Target, a bacterial adenine DNA glycosylase: MSRRETLHACYDALLAAHGHRAWWPARTPFEVCVGAVLTQNTSWKGVEKAIENLDAAGALAPRVLRSLDPARVEALIRPAGHFRVKTRRLANLLEYLDAACGFDFDALAARPMDAVRGELLEVKGVGPETADCILCYALGMPSFVVDAYTRRILSRHGLVPEDIDYHELRDYFMDVLDPDTALFNDFHAQLVRVGNLYCKARSPRCDVCPLSFMR

Starting minibinder, 73 residues: RKTAEEILKEFLKRQNGEIIAHLDNGIIIKNKDKGIQIWTIEEILEDLKDEYSEEQLDELAELLEELQEELEQ

Predicted starting complex, target first:
């Protein structure tokens, strides 16, 4: 079975088991960008509280957030953890977004994906996962987001080595799947759900996993 | 009060393993008896949430992230 057929069979099984997952709970592209930084290595519950704090302060607006004193931003995002580092990373990302598009996300989304991706990867505090989250979820671009859940699932099924680098794992999907942002969004969300519910780091629940047919 | 480094050592001892790679949002552990385990940082923190303070766990997450950044340079 080809890689393309395998990945489609995987997605079809997940869709059949869970329905669509389109799960990034953000109202604007800017909120997605802020969320992508805040979610780095922390639970979603903490990110939700940090977003609530920013919203209540009127700071989910690009120019407002950029104008705030760092100590104020730190206080607002404290529930997301690592708030001093994340404040600096947010500042770096905001500087980039202002320079690149003046916070006009439609203008940014109209540019070639690889050019925008290259620019995002140069922003200190924006790694490949965060960059691809912004491309896919904020800009509607067909960039496949991968993470440790993706790696664990695919390596346990013998599809990729455990130590595959991020870009190779991303290309594992993108080399064979047609560019489709809705598919990439939902597929990533489905894999995260599998990792959380079934394909756990310790004591995986393979007997009830939707992907057990692939063993 | 245990440091982030000490907490990490105790976690690895519990898993009976050693870190063999650092990822963007996780680590790969080689278990002596059971082979490879891939853990997200969130999963590590969740596993330890009842044993350490929120501040200690934040320091652990920062340590793991710093180690990953050093390898990518």
């Amino acid at each position: 079975m080809s890689r393309r057929e395998t990945l489609h069979a995987c997605y079809d099984a997940l869709l059949a088991a869970h329905g669509h997952r389109a799960w990034w709970p953000a109202r604007t592209p800017f909120e997605v960008c802020v969320g992508a930084v805040l979610t780095q290595n922390t639970s979603w519950k903490g990110v939700e509280k940090a977003i609530e704090n920013l919203d209540a302060a009127g700071a989910l607006a690009p120019r407002v957030l950029r104008s705030l004193d760092p100590a104020r931003v730190e206080a607002l995002i404290r529930p997301a953890g690592h708030f001093r580092v994340k404040t600096r990373r947010l500042a770096n990302l905001l500087e980039y977004l202002d320079a690149a598009c003046g916070f006009d996300f439609d203008a940014l989304a109209a540019r070639p994906m690889d050019a925008v991706r290259g620019e995002l990867l140069e922003v200190k505090g924006v790694g490949p996962e965060t960059a691809d989250c912004i491309l896919c979820y904020a800009l509607g671009m067909p960039s496949f987001v991968v993470d440790a859940y993706t790696r664990r699932i695919l390596s346990r099924h013998g599809l990729v080595p455990e130590d595959i680098d991020y870009h190779e794992l991303r290309d594992y999907f993108m080399d064979v799947l047609d560019p489709d942002t809705a598919l990439f969004n939902d597929f990533h969300a489905q894999l995260v759900r599998v990792g959380n519910l079934y394909c756990k780091a310790r004591s995986p629940r393979c007997d009830v996993c939707p992907l057990s047919f692939m063993r | 009060r245990k440091t982030a480094e000490e907490i990490l050592k105790e976690f690895l001892k519990r898993q009976n393993g050693e870190i063999i790679a650092h990822l963007d949002n996780g680590i790969i552990i080689k278990n002596k008896d059971k082979g490879i385990q891939i853990w997200t940082i969130e999963e590590i923190l969740e596993d330890l949430k009842d044993e350490y303070s929120e501040e200690q766990l934040d320091e652990l997450a920062e340590l793991l992230e710093e180690l990953q950044e050093e390898l990518e340079q």

The site was rich in arginine. The binder's first and third strands lay against target R151, R152 and E162, with the third also reaching Y149, A201 and R202. Its first helix touched target R202, its second met N41, S43, R152 and R202, and its third ran past H82 and R89.

All structures and binding effects here were computed, and none was measured. Each candidate was compared with the reference, meaning the best design up to that point, and all substitutions were in the binder.

The first candidate, with I41L, E43S and D58E, was predicted to bind far less well. I41 had rested on target N41, E43 had formed a salt bridge with target R152, and the backbone of D58 had hydrogen-bonded to target H82. Serine cannot replace that charge pair, but with no reliable pose and three changes at once, the cause stayed open.

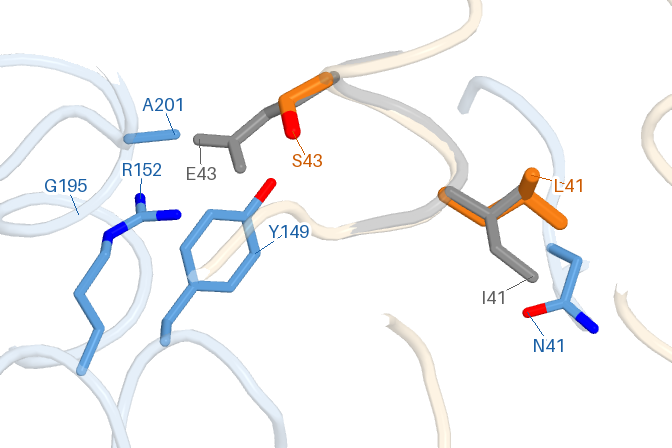
E43S and I41L laid onto the earlier pose near target N41, Y149 and R152, with old side chains gray, new ones orange and target residues blue. Only one of the repeated predictions is pictured each time, with dashes for its possible hydrogen bonds; the text counts only contacts that most of the models share.

Combining Q15W, I41S and D47Q was predicted to impair binding severely. In the reference, Q15 and D47 both held target R202, by a hydrogen bond and a salt bridge. Weakening both links while shrinking the side chain against target N41 may have been too much, though the new placement was too uncertain to tell.

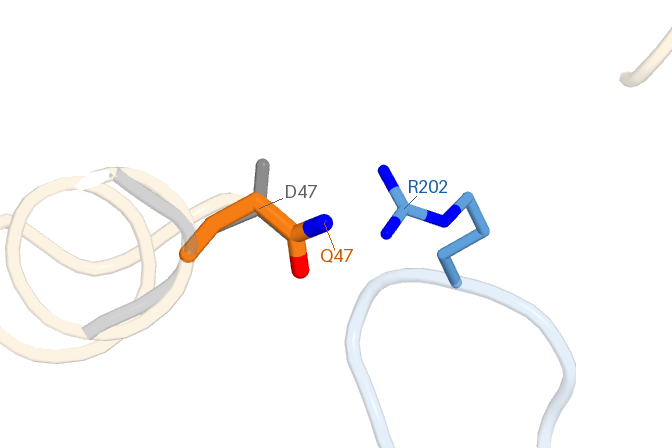
D47Q laid onto the earlier pose beside target R202.

With Q15D, E42N and E43M, the binder was much less likely to bind, by the model, and had no dependable pose. The substitutions altered the partners of target R202, S43 and R152, respectively. Methionine, like serine before it, offered R152 no negative charge.

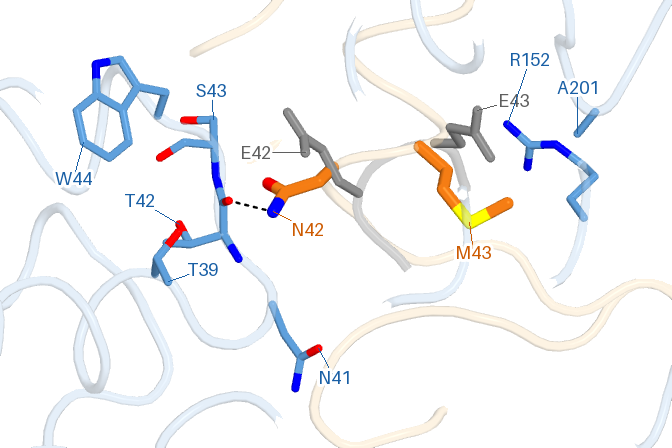
E42N and E43M with target N41, S43 and R152.

E42Y, E43D and E65R together were predicted to diminish binding. E42 had lain against target S43, while E43 and E65 had paired with target R152 and R89. Aspartate shortens the reach to one arginine and a new arginine could repel the other, but no trustworthy pose was available to check either idea.

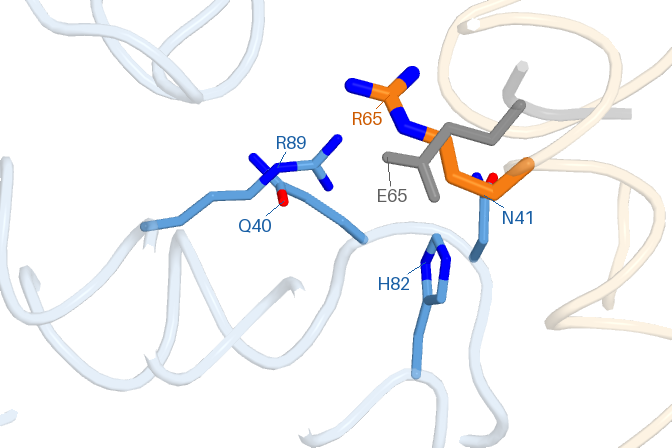
E65R with target N41, H82 and R89.

I38M alone was predicted to diminish binding sharply. In the third strand, I38 had packed against target R151, R152 and E162, and its backbone had hydrogen-bonded to R152. With methionine, the model could not place the binder convincingly. Isoleucine is rigid, branched and well suited to strands, so its shape probably mattered more than hydrophobicity alone.

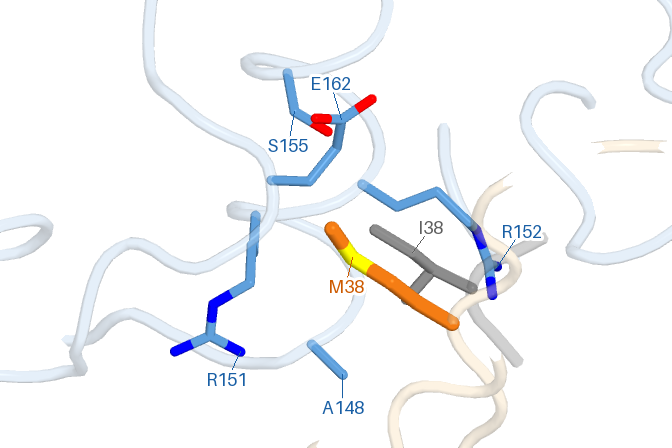
I38M among target R151, R152 and E162.

The next candidate carried W39Y, D58E, A61E and E66K, and was far less likely to bind, by the model. W39 had covered target A201 and R202, for which tyrosine offers a smaller face. In the third helix, D58 had bonded to target H82, A61 had only grazed the target, and E66 had no lasting contact. No clear pose emerged to separate their effects.

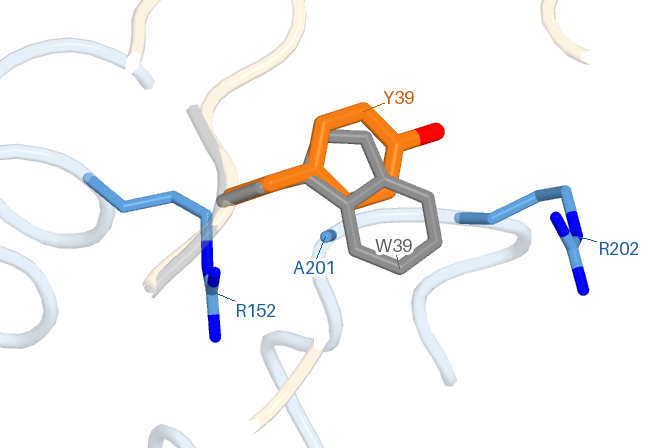
W39Y laid onto the earlier pose near target R152, A201 and R202.

A21M, in the first strand, was predicted to improve binding. Alanine had made no persistent contact, whereas methionine reached target D163, plausibly adding buried surface. Binder D24 and N25 also gained hydrogen bonds to the backbone of target E129 and N41, while binder E69 lost its salt bridge to target R89. This candidate became the reference.

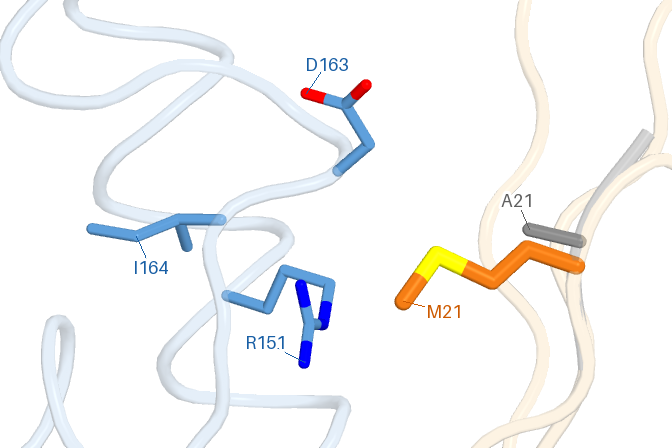
A21M with target R151, D163 and I164.

L23I, D24P and D47E were together predicted to impair binding greatly, leaving the pose uncertain. L23 had packed on target A148 and R151, and D47 had paired with target R202. D24 had hydrogen-bonded to the backbone of target E129, despite sitting close to its like charge. Proline would remove both the bond and the repulsion, so the contacts gave no simple explanation.

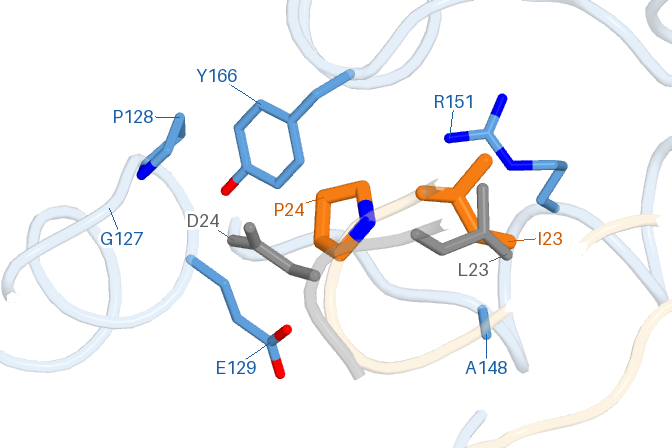
D24P and L23I with target E129, A148 and R151.

A candidate with L23I, K34E and E42F was more likely to bind, by the model. In the second helix, F42 packed on target T42 as well as S43, perhaps because a ring covers more of that loop than glutamate does. I23 kept target R151 but let go of A148, and position 34 had no stable contact before or after. Binder I28 gained target E162, while the backbone-directed bonds from binder D24 and N25 disappeared. All three substitutions were carried forward, with none individually credited.

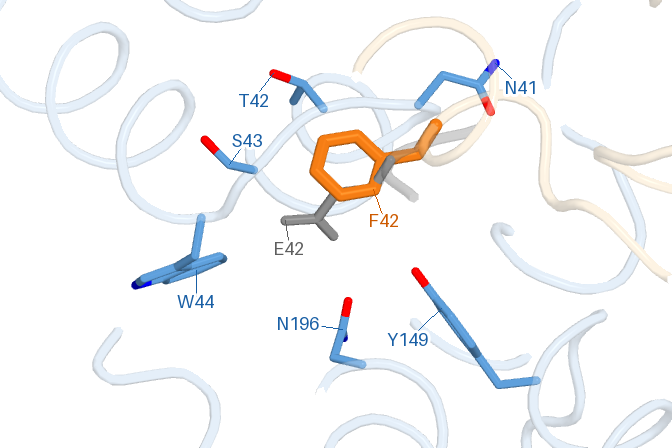
E42F with target N41, T42 and S43.

Adding D24P, N31S, D47E and E66K was predicted to boost binding, and gave a new reference. D47 had by then been only brushing target R202, and the longer glutamate restored the salt bridge. Position 24 made marginal contact as either residue, and positions 31 and 66 made none that lasted. The binder now held L23I, D24P and D47E, the same trio that had fared badly earlier. Context evidently mattered, possibly because D24 no longer had a hydrogen bond to lose.

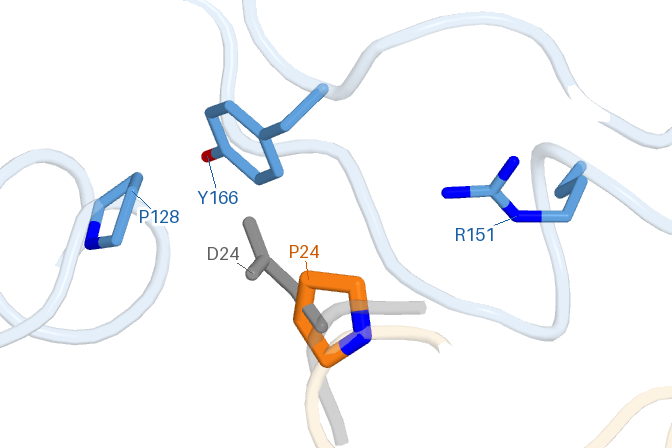
D24P near target P128, R151 and Y166.

I23E, N25L, Q37M and I38F were predicted to impair binding heavily, even though new contacts appeared. E23 formed a salt bridge with target R151, and F38 kept the isoleucine's partners while adding target S155. L25 traded hydrogen bonds to target N41 and E129 for packing around D147, R151 and Y166, and position 37 stayed peripheral. Binder P24 and I28 gained packing, while binder E43 lost target Y149. The contacts did not explain the drop, although a poorer fit at position 38 would agree with the I38M result.

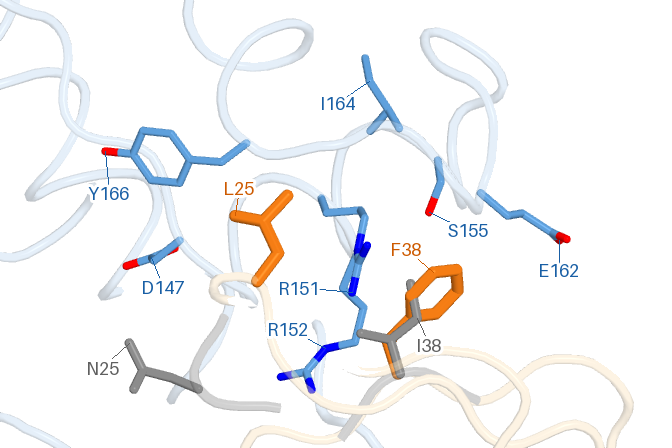
N25L and I38F, with the old binder laid onto the new pose, near target D147, R151, R152 and Y166.

With Q68E, L71N and E72S, near the end of the third helix, the binder was more likely to bind, by the model. None of these positions held a contact before or after, and the only gain was binder E62 packing on target V85. Any benefit was presumably indirect, perhaps through the way the helix sat. These substitutions joined the reference.

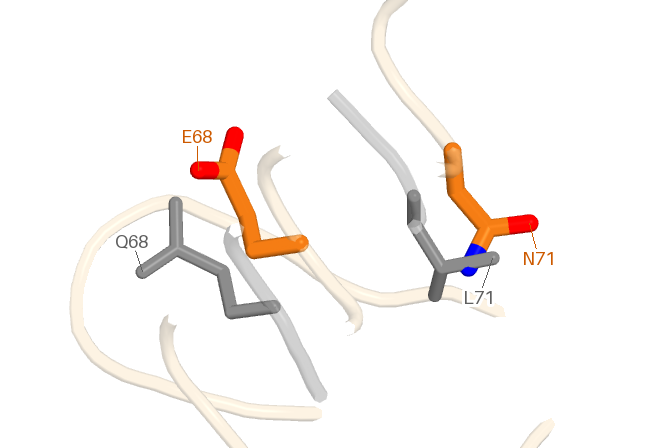
Q68E and L71N, with no target residue close enough to be drawn.

Introducing E47F, D58Y and E65F was predicted to diminish binding drastically, with no credible pose. E47 had paired with target R202, D58 had hydrogen-bonded to target H82, and E65 had engaged target N41 and R89. Aromatic rings cannot form salt bridges, so losing three carboxylates opposite this basic surface was a likely cause.

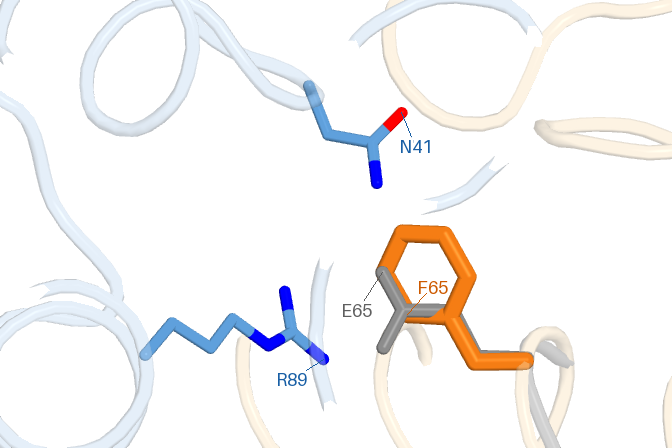
E65F laid onto the earlier pose near target N41 and R89.

E62F on its own was predicted to leave binding essentially unchanged. Phenylalanine kept the glutamate's packing on target V85 and added H82. The position apparently tolerated a ring without profiting from it, and the reference kept E62.

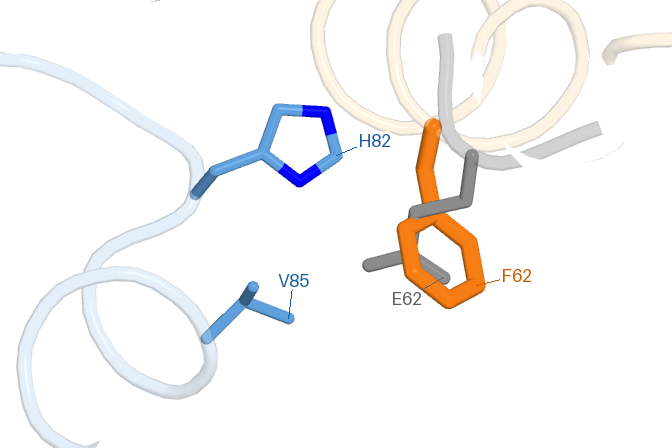
E62F with target H82 and V85.

The candidate with Q15E, I41Y, F42Y and E47Y was much less likely to bind, by the model, and its pose shifted. Positions 15 and 47 both released target R202, as did the packing from binder E34. Y41 lost target N41, and Y42 left target N41, T42 and S43 for glancing contact with Y149 and N196. Three tyrosines may have been more than the second helix could fit against this surface.

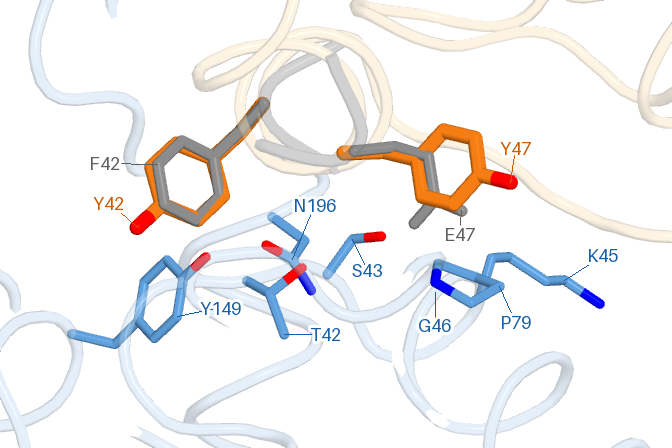
F42Y and E47Y, with the old binder laid onto the new pose, near target T42, S43, K45 and Y149.

W39Y, I41S and D58S were predicted to impair binding markedly. Each put a smaller side chain at an existing contact, facing target A201 and R202, N41, and H82, respectively. Lost packing was a reasonable explanation, but the model settled on no pose that could confirm it.

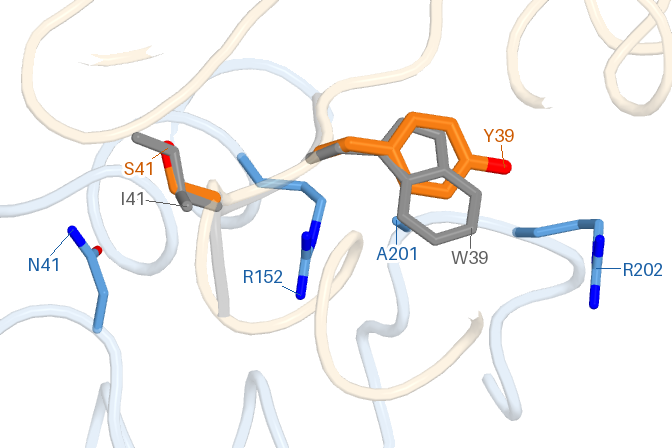
W39Y and I41S laid onto the earlier pose near target N41, A201 and R202.

A large drop in binding was predicted for E34D, T40V, E62D and E65K, with the binder's placement unresolved. E34 had come to pack on target R202 and hydrogen-bond to S203, and E62 lay on target V85, so aspartates might have fallen short. Valine removed the hydroxyl of T40 beside target Y149, and lysine reversed the charge facing target R89.

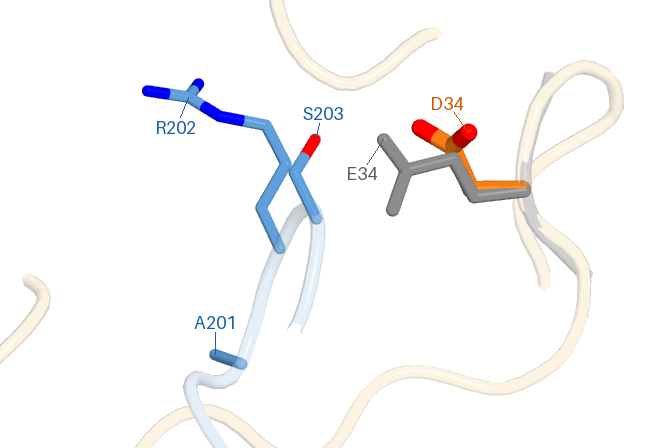
E34D laid onto the earlier pose near target R202 and S203.

E34S, I38T, T40F and E54L made the binder far less likely to bind, by the model, again without a reliable pose. Serine shortened the reach to target R202 and S203, phenylalanine added bulk beside target Y149, and E54 had only skimmed target R78. Threonine kept the branching at position 38 but is smaller and more polar, which may have suited target R151 and R152 poorly.

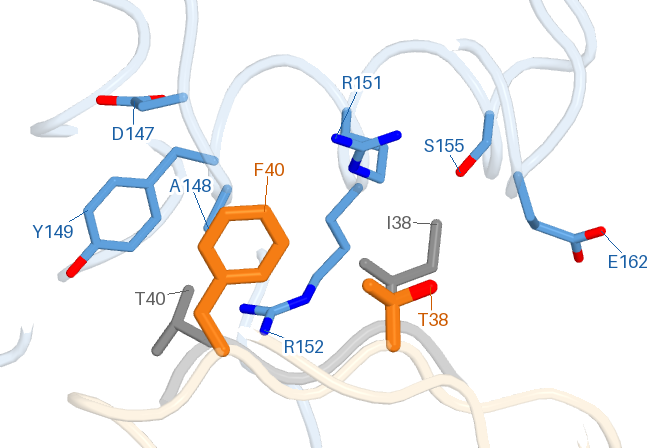
I38T and T40F with target Y149, R151, R152 and E162.

The best design overall was the reference reached with Q68E, L71N and E72S, which also carried A21M, L23I, D24P, N31S, K34E, E42F, D47E and E66K. It was predicted to bind far better than the start, with a confidently modelled interface.

Final sequence: RKTAEEILKEFLKRQNGEIIMHIPNGIIIKSKDEGIQIWTIFEILEELKDEYSEEQLDELAELLEKLEEENSQ

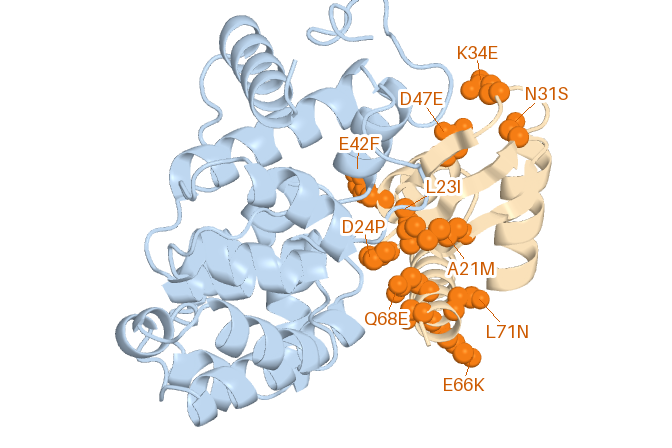
The whole final complex, with the target pale blue, the binder pale orange and side chains that differ from the start as orange spheres.

For this target, the predictions favored a hydrophobic strand surface flanked by acidic side chains. Binder I38 sat against target R151, R152 and E162, supported by binder I23, I28 and I36, with M21 extending to target D163. Only the preferences for isoleucine over methionine at 38 and methionine over alanine at 21 were shown in isolation. Evidence from grouped substitutions favored a broad ring at binder W39 for target A201 and R202, a small side chain at T40 for target Y149, and hydrophobic I41 and F42 for the target loop from N41 to S43.

Around that core, the predictions favored glutamates at binder positions 43, 47 and 65, facing target R152, R202 and R89. Binder Q15 and E34 also held target R202, and binder D58 held H82, while position 62 accepted either glutamate or phenylalanine. The changes to avoid, by the model, were replacing I38, removing or reversing the charges opposite the arginines, and adding bulk on the assumption that more contact must help.